# Fitting a nanobody to a TfoX/Sxy family protein

The target is a TfoX/Sxy family protein, or possibly one domain of it, from an Actinomycetes bacterium.

Target sequence: MTDEPEAYRRLVEALLASDPAVSEAQMMGMPSLKLGSKMFGGLTGGHLVLRIGRGRAGELIESGRAKPFDPSGRDRPMKDWAMFPEPDDDWLALAEEAKGQTL

The binder is a nanobody, numbered straight along its chain rather than by an antibody scheme.

Starting design: EVQLVESGGGLVQPGGSLRLSCAASGRTFGISIMGWFRQAPGQEREFVALIRSSDGRTDYSDSAKGRFTISRDNAKNTVYLQMNSLKPEDTGVYFCAAVNVGEYLTEYWGQGTQVTVSS

In silico complex, binder last:
């Protein structure tokens, strides 16, 4: 399937260990993270994507820490999501933040 | 919402071919991935093929590689699965699936079309 960055595997293992409501899934071949039935994060093309909230996503994108997430490729980014193209030590903390905003 | 309707299933001899179609309707602008899964009786549903809207990349299961081809008609929001060199092991219900953009990413599934490979 898709090769995962080591940072993603570490992030997933940490979340699974700390929160029994988190589960790992494949959404049509895309590694994903769910809280209950809600997908709040995942990995596409080696890039972490997180549902981190419109305000926070905007801040991260404006500062250059993230890029818009446009899964359809039709210039319609999901406003509540942000994409993180390069593995970073901050991925776990960002994922915890996204999880905390998942209802 | 998105609705997915499969067609093209049927009974075919080993070595034969079938072409499955899956038409998406409704709020289809958000469809990011479409693909095919199959399920034989008493078995778990298994991945067959997918195609991504953003870049057109495809992926196939090991059992599908070299025999099956997924393609998409962008204008019609329709994907196809061309299945060649069919074997009895390919027998099952073939489901179309899509990942759609909304508040969350959501999977939609069709009701399935039966493929039976038998002499």
């Amino acid at each position: 399937m898709t090769d995962e960055p080591e940072a993603y595997r570490r992030l997933v293992e940490a979340l699974l260990a700390s929160d029994p409501a988190v589960s790992e899934a494949q959404m049509m071949g895309m590694p994903s993270l769910k809280l209950g039935s809600k997908m709040f994060g995942g990995l596409t093309g080696g890039h972490l994507v997180l549902r981190i909230g419109r305000g926070r996503a905007g801040e991260l994108i404006e500062s250059g820490r993230a890029k818009p997430f446009d899964p359809s490729g039709r210039d319609r980014p999901m406003k509540d999501w942000a994409m993180f193209p390069e593995p970073d030590d901050d991925w776990l903390a960002l994922a915890e933040e996204a999880k905390g905003q998942t209802l | 919402e998105v609705q997915l309707v499969e067609s093209g299933g049927g009974l075919v001899q080993p070595g034969g071919s079938l072409r499955l179609s899956c038409a998406a309707s409704g709020r289809t602008f958000g469809i990011s991935i479409m693909g095919w899964f199959r399920q034989a009786p008493g078995q778990e549903r298994e991945f067959v093929a997918l195609i991504r809207s953003s870049d057109g990349r495809t992926d196939y299961s090991d059992s599908a590689k070299g025999r099956f081809t997924i393609s998409r008609d962008n204008a019609k929001n329709t994907v196809y699965l061309q299945m060649n060199s069919l074997k009895p092991e390919d027998t099952g219900v073939y489901f179309c699936a899509a990942v759609n953009v909304g508040e969350y990413l959501t999977e939609y599934w069709g009701q399935g079309t039966q493929v039976t490979v038998s002499s």

The site on the target is rich in methionine. Met27, Met30, Met39 and Trp81 lie on strands, with Met28 in a loop and Arg51 offering a positive charge. A loop region from Phe69 to Met78 adds Pro71, Ser72, Arg74 and Arg76. At the start, the binder's CDR3 covers the strands, while CDR1 and CDR2 reach that loop region and Met28.

Every structure and binding outcome here is computed, not measured. In each round, a script mutates the working design, meaning the best one so far, and the variant is compared with it.

## CDR3 and its neighboring loops

Round 1 tries Met34Val + Glu103Tyr + Leu105Ile. For this variant, the predicted binding affinity declines, and no reliable complex emerges. In the working design, Glu103 forms a salt bridge and a backbone hydrogen bond with the target's Arg51, Leu105 nestles among target Met27, Met30, Met39 and Trp81, and Met34 only grazes target Met28. Tyrosine cannot supply the charge and isoleucine branches closer to the backbone, so either could be costly.

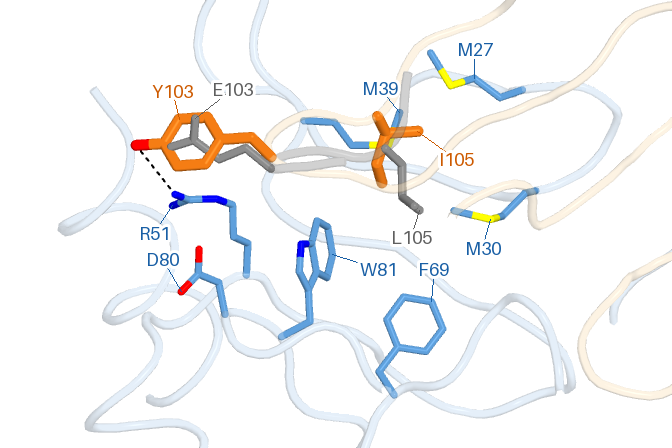
Leu105Ile and Glu103Tyr near target Met39, Arg51 and Trp81, with old side chains in gray, new ones in orange and target residues in blue. Dashes in these pictures mark polar contacts in a single prediction; the description keeps to bonds found in a majority of the models.

In round 2, Gly35Lys + Gly102Phe appears to severely impair predicted binding. Gly35 lies just within reach of the target's Met28, and Gly102 of its Met78. The variant has no trustworthy placement to inspect, but glycine fits spaces and backbone shapes that other residues cannot, and these large replacements may simply lack room.

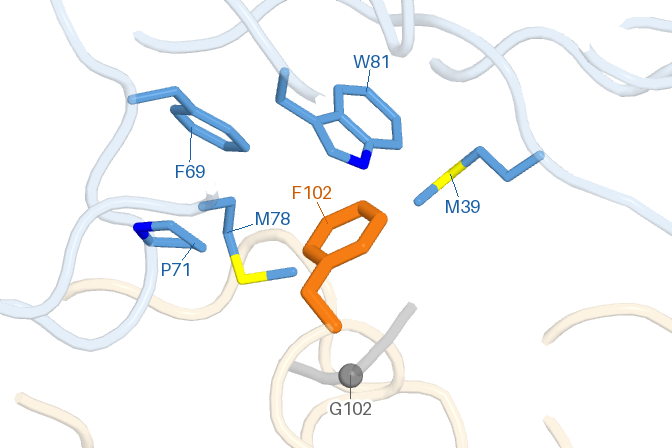
Gly102Phe beside target Met39, Phe69, Pro71, Met78 and Trp81.

Introduce Phe29Ile + Ser32Arg + Ser54Gly in round 3, and what you get is a decline in predicted binding, again with an uncertain pose. All three original residues face one target loop: Phe29 rests against Arg76, Ser32 meets Pro71, and Ser54 skims Pro71 through Gly73. Losing the aromatic ring could matter, as could bringing a positive charge toward a loop that already carries arginines.

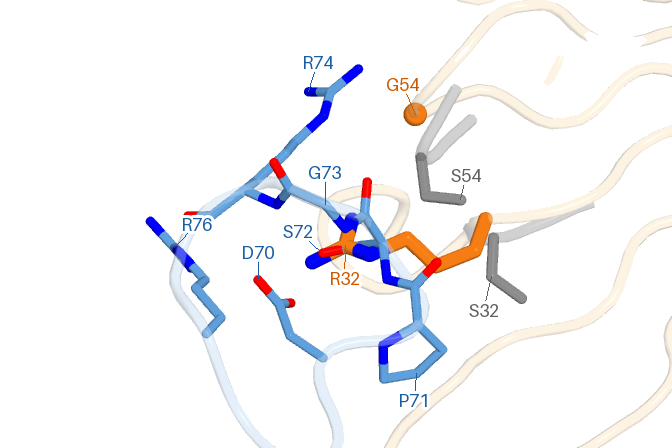
Ser54Gly and Ser32Arg, laid onto the working design's pose, near target Pro71, Ser72, Gly73 and Arg76.

Round 4's variant, Gly35Leu + Leu105Ser, has lower predicted affinity than the working design and cannot be placed with confidence. A small, polar serine would leave the target's methionines and Trp81 without their greasy partner, while leucine adds bulk near target Met28. This round cannot separate the two effects.

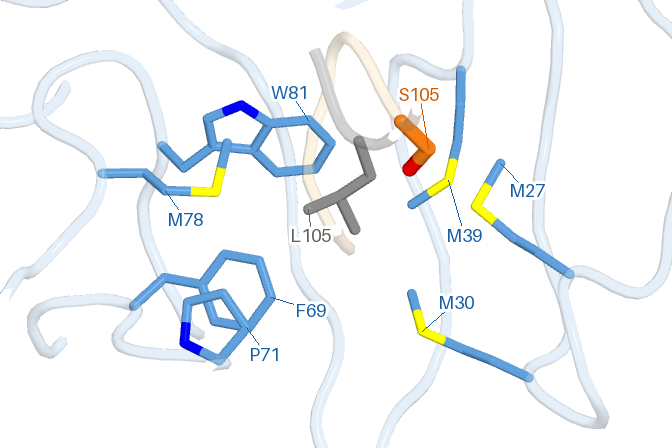
Leu105Ser, laid onto the working design's pose, near target Met27, Met30, Met39 and Trp81.

Round 5 brings Gly35Arg + Ser54Arg + Glu107Arg, and predicted affinity falls steeply, leaving no dependable pose. Glu107 had lain against the target's Met27, while the other two made only glancing contacts. Crowding at position 35 is a plausible cause, though the large swing toward positive charge could also contribute. The starting sequence remains the working design.

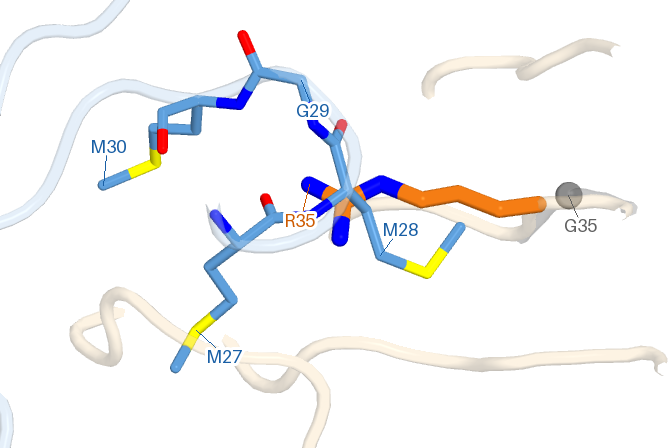
Gly35Arg, laid onto the working design's pose, beside target Met27, Met28, Gly29 and Met30.

## CDR1 and the loop around target Pro71

In round 6, Phe29Trp + Asp59Ile appears to have little effect on predicted binding. Tryptophan leans on the target's Arg76 just as phenylalanine did, a familiar pairing of aromatic ring and arginine. Ile59 makes fuller contact with target Met1 than aspartate did, but a chain end is often mobile and may offer little grip. Neither mutation is kept.

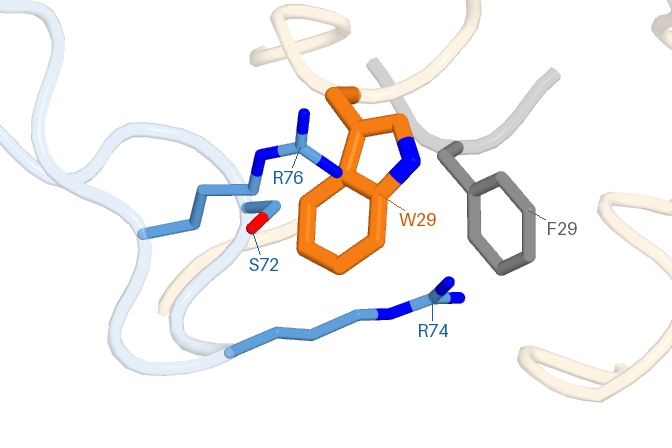
Phe29Trp near target Ser72, Arg74 and Arg76.

Introduce Phe29Tyr + Ser32Leu in round 7, and the result is a large improvement in predicted binding. Tyr29 keeps a ring against the target's Arg76. Where Ser32 met only target Pro71, Leu32 also reaches Met30, Thr44 and Phe69. Leucine seems to fill a mostly nonpolar recess that serine left open, although the gain belongs to the pair. Both mutations enter the working design.

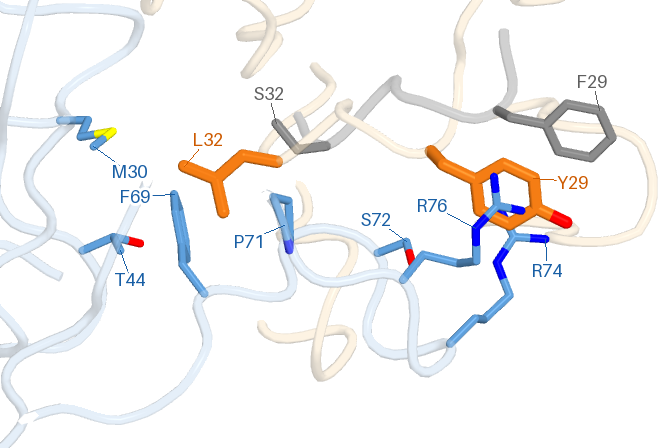
Phe29Tyr and Ser32Leu with target Met30, Thr44, Phe69, Pro71 and Arg76.

Round 8's Tyr29Phe + Leu32Phe + Thr106Ser comes out with lower predicted affinity than that new design. The ring at position 29 trades the target's Arg76 for Met78, and Phe32 loses the contact leucine had with target Phe69. A flat, rigid ring may fit the recess less well. Position 106 brushes target Met27 either way.

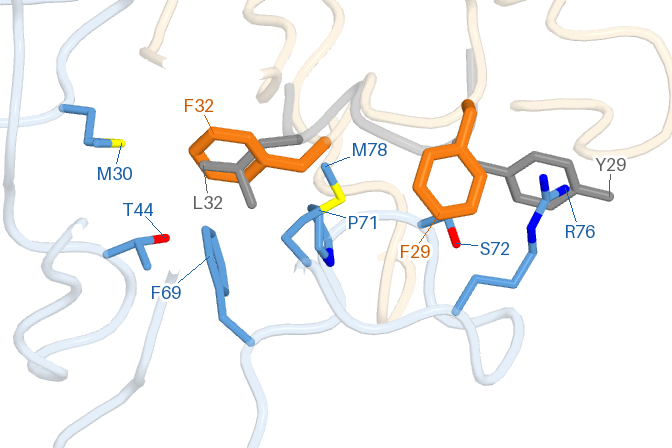
Leu32Phe and Tyr29Phe among target Met30, Thr44, Phe69, Pro71, Arg76 and Met78.

For round 9's Tyr29Pro + Val99Lys, the predicted affinity drops sharply and the binder's position becomes uncertain. Proline removes the ring that lay against the target's Arg76 and constrains the CDR1 backbone. Lysine puts a charge where valine sat against target Met27 and Met28, which offer nothing to balance it. Either might unsettle the interface.

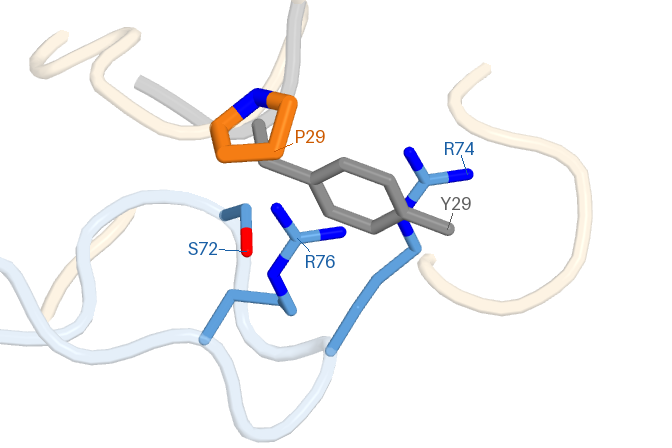
Tyr29Pro near target Ser72, Arg74 and Arg76.

In round 10, Tyr29Gln + Gly102Asp + Glu103Asp appears to do major harm to predicted binding. Gln29 still reaches the target's Arg76 and adds Met78. The backbone hydrogen bond to target Trp81 passes from position 102 to 103, and the binder's Val101 loses target Pro71. Asp103 retains the salt bridge with Arg51 but sits close to the target's Asp80, so repulsion between like charges may be part of the cost.

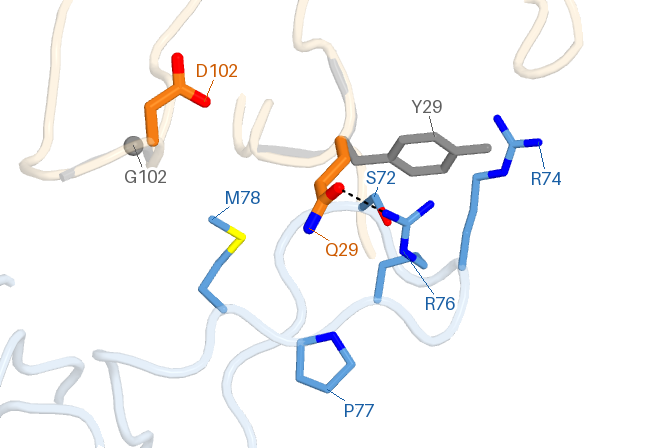
Tyr29Gln and Gly102Asp near target Ser72, Arg74, Arg76 and Met78.

Introduce Gly30Met + Leu50Tyr + Val99Leu in round 11, and predicted binding weakens. Locally, much looks attractive: the binder's Met30 settles against target Met78, Tyr50 swaps target Met1 for Gly29 while keeping Met28, and Leu99 extends to target Met30. Tyr29 and Ser53 also gain contact with target Ser72. However, Leu32 loses target Thr44, Ile33 loses target Met30, and Tyr104 loses target Met39. The added bulk may nudge the binder away from contacts it already had.

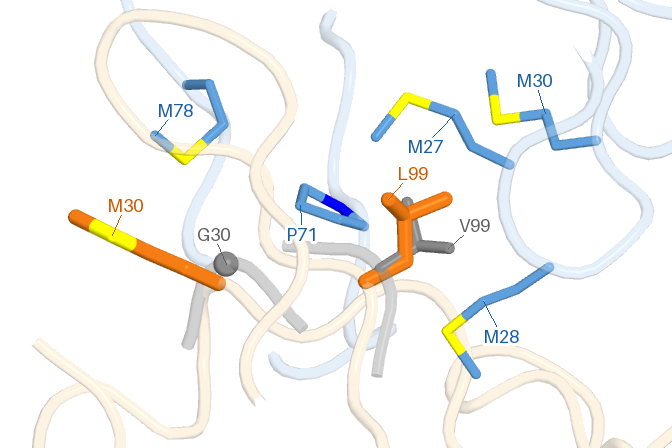
Val99Leu and Gly30Met with target Met27, Met28, Met30, Pro71 and Met78.

Round 12's Gly30Arg has higher predicted affinity than the working design. Glycine hardly reached the target's Pro71 and Met78, whereas arginine lies against Met78. Tyr29 gains a backbone hydrogen bond to target Ser72, while Gly102 loses its bond to target Trp81. Arginine's long stem can probably cover the methionine while its charge stays in water. Methionine made the same contact in round 11, but its companions obscure its own effect. Arg30 is carried forward.

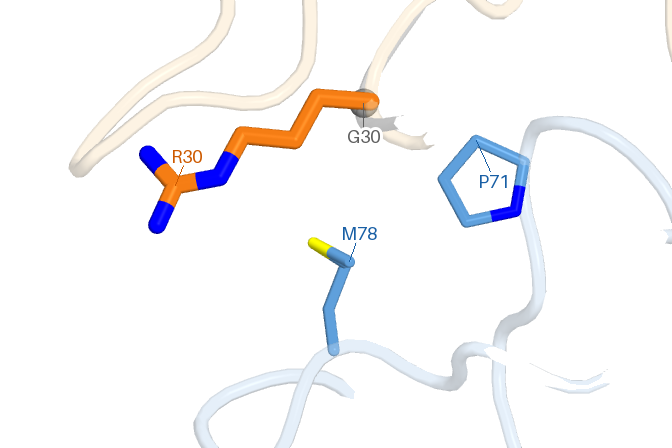
Gly30Arg beside target Pro71 and Met78.

## CDR3 against the target's strands

For round 13's Ser54Asp + Val101Ser + Tyr104Glu, the predicted affinity falls a long way, with no convincing pose. Val101 had been tucked against the target's Phe69, Pro71, Met78 and Trp81, and Tyr104 had spread across Lys38, Met39, Phe40, Arg51 and Thr102. Serine and glutamate give up much of that nonpolar surface. Asp54 also puts a negative charge where serine skirted target Asp70.

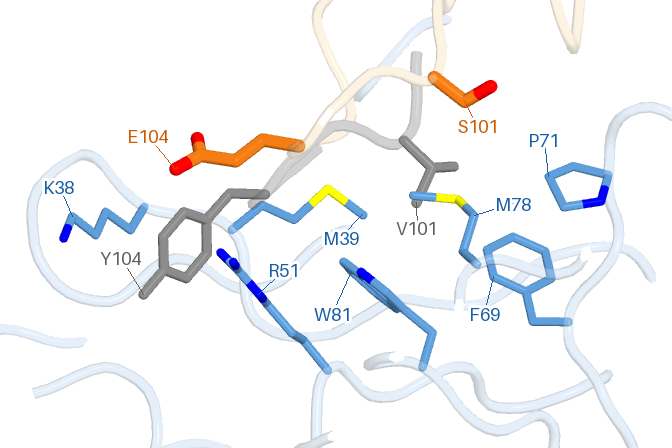
Tyr104Glu and Val101Ser near target Lys38, Met39, Arg51, Phe69, Pro71, Met78 and Trp81.

In round 14, Tyr104Lys alone appears to impair predicted binding. The tyrosine's broad footprint shrinks to a light touch on the target's Ser37 and Met39. Elsewhere, the binder gains contacts with target Arg74 and a backbone hydrogen bond from Ser54 to Pro71, but Tyr29, Ile33 and Val101 each lose a partner. Since neither lysine nor glutamate has fared well here, the ring's breadth probably matters more than any charge.

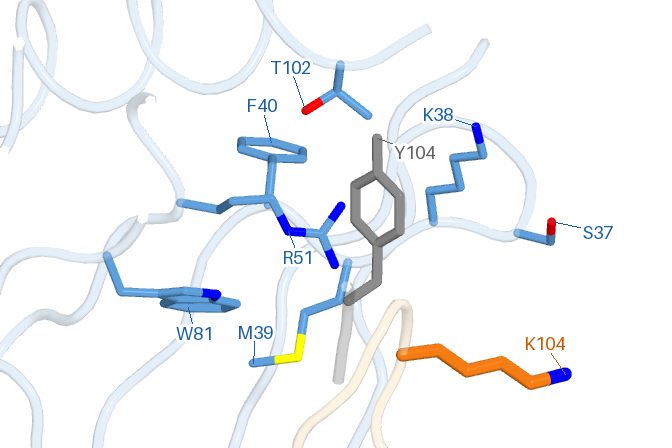
Tyr104Lys with target Ser37, Lys38, Met39, Phe40, Arg51 and Thr102.

Introduce Val101Gln + Leu105Tyr in round 15, and you get a steep decline in predicted binding and an unresolved pose. Both mutations bring polar groups into greasy surroundings. Val101 had faced the target's Phe69 and Trp81, while Leu105 had touched Met27, Met39 and Trp81 and shared a backbone hydrogen bond with Met39. Burying an amide or a hydroxyl without a partner is a likely penalty.

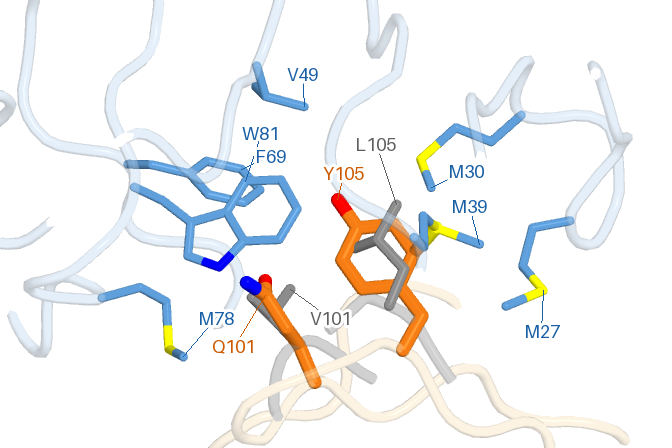
Leu105Tyr and Val101Gln near target Met27, Met39, Phe69, Met78 and Trp81.

Round 16's Leu105Phe has lower predicted affinity than the working design. Phenylalanine keeps leucine's contacts, including the backbone bond, and also reaches the target's Met30, Gly41, Val49 and Phe69. Meanwhile, Tyr29 loses target Met78 and Leu50 loses target Met28. The ring may fill its own pocket at the expense of the wider fit. Together with the isoleucine, serine and tyrosine variants, this suggests that the pocket selects for shape as well as greasiness.

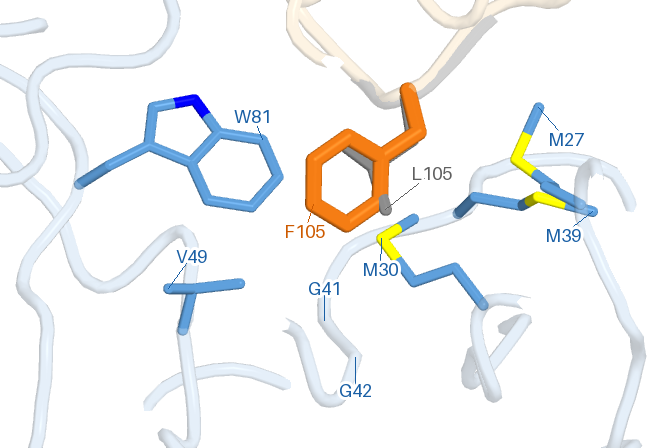
Leu105Phe among target Met27, Met30, Met39, Gly41, Val49 and Trp81.

## CDR2 and the surface facing target Met28

For round 17's Leu50Ala + Ser53Ile + Ser54Lys, the predicted affinity improves. Ala50 largely withdraws from the target's Met28, Ile53 keeps the contact with Ser72, and Lys54 lies along Ser72 and Gly73, which serine only skimmed. Longer side chains may cover this loop better, and the nearby target Asp70 could suit a lysine, though no salt bridge is seen. No single mutation can take the credit, and all three join the working design.

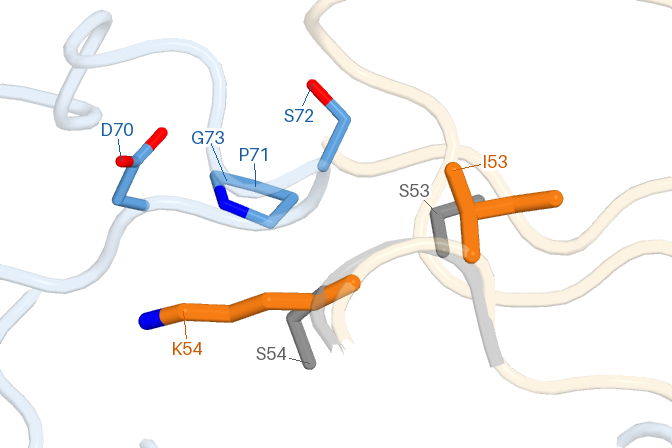
Ser54Lys and Ser53Ile along target Asp70, Pro71, Ser72 and Gly73.

In round 18, Gly35Leu by itself appears to badly impair predicted binding, and no credible complex forms. Glycine's slight contact with the target's Met28 makes the position look unimportant, yet its lack of a side chain may be what leaves room for that methionine. This would also fit the earlier variants carrying lysine, leucine or arginine here.

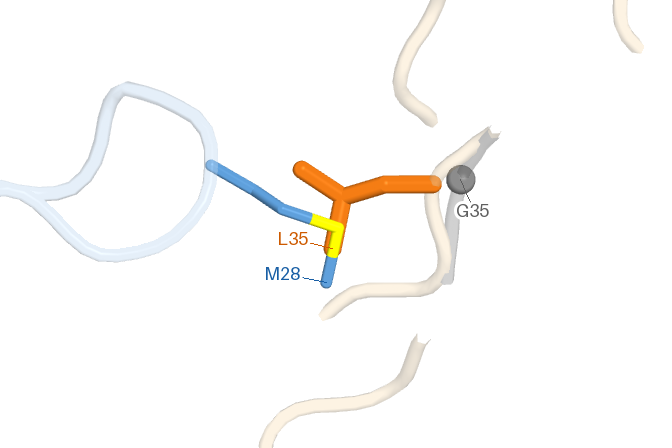
Gly35Leu, laid onto the working design's pose, beside target Met28.

Introduce Ala50Val + Arg57Phe in round 19, and there is no real shift in predicted binding. Val50 restores close contact with the target's Met28, and Leu105 picks up target Met30. Phe57 merely brushes target Met1 and Thr2, much as arginine brushed Met1. The contacts do not explain why the extra packing brings no gain, and neither mutation is kept.

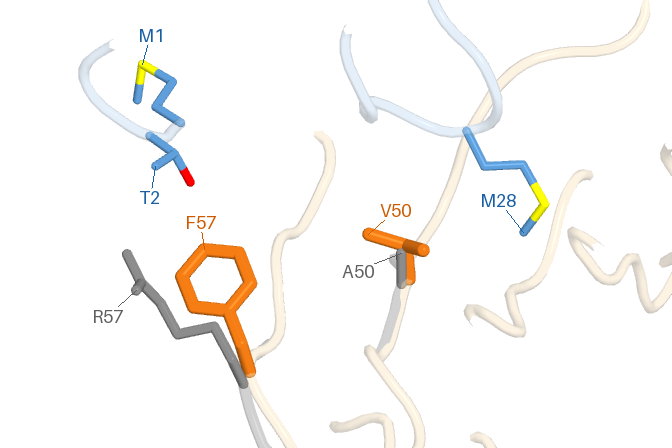
Ala50Val and Arg57Phe near target Met1, Thr2 and Met28.

## The whole interface

The best design is the one from round 17, carrying Phe29Tyr + Gly30Arg + Ser32Leu + Leu50Ala + Ser53Ile + Ser54Lys. It is predicted to bind far better than the start, with a confidently modelled interface and an unchanged CDR3.

Final design: EVQLVESGGGLVQPGGSLRLSCAASGRTYRILIMGWFRQAPGQEREFVAAIRIKDGRTDYSDSAKGRFTISRDNAKNTVYLQMNSLKPEDTGVYFCAAVNVGEYLTEYWGQGTQVTVSS

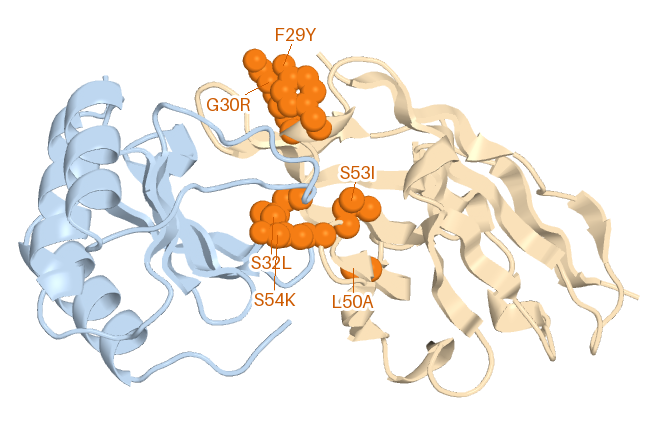
The final complex, with the target in pale blue, the binder in pale orange and side chains that differ from the start as orange spheres.

## What this target wants

The predictions favor a closely fitted, mostly nonpolar CDR3. That means leucine at 105 against the target's Met27, Met39 and Trp81, and tyrosine at 104 across Lys38 through Phe40, both supported by single mutations. On less direct evidence, they favor compact valines at 99 and 101, glycine at 102, and glutamate at 103 to pair with target Arg51.

In CDR1, they favor an aromatic ring at 29 against target Arg76, arginine at 30 over Met78, and leucine at 32 in the recess formed by Met30, Thr44, Phe69 and Pro71. In CDR2, isoleucine at 53 and lysine at 54 suit the target's Ser72 and Gly73, at least alongside a small residue at 50.

The predictions argue against bulk at binder position 35, polar or charged groups in the greasy pockets, and rings in place of the leucines at 32 and 105. Extra contact with target Met1 shows no clear benefit. Throughout, a larger side chain seems worthwhile only when the rest of the interface can stay seated around it.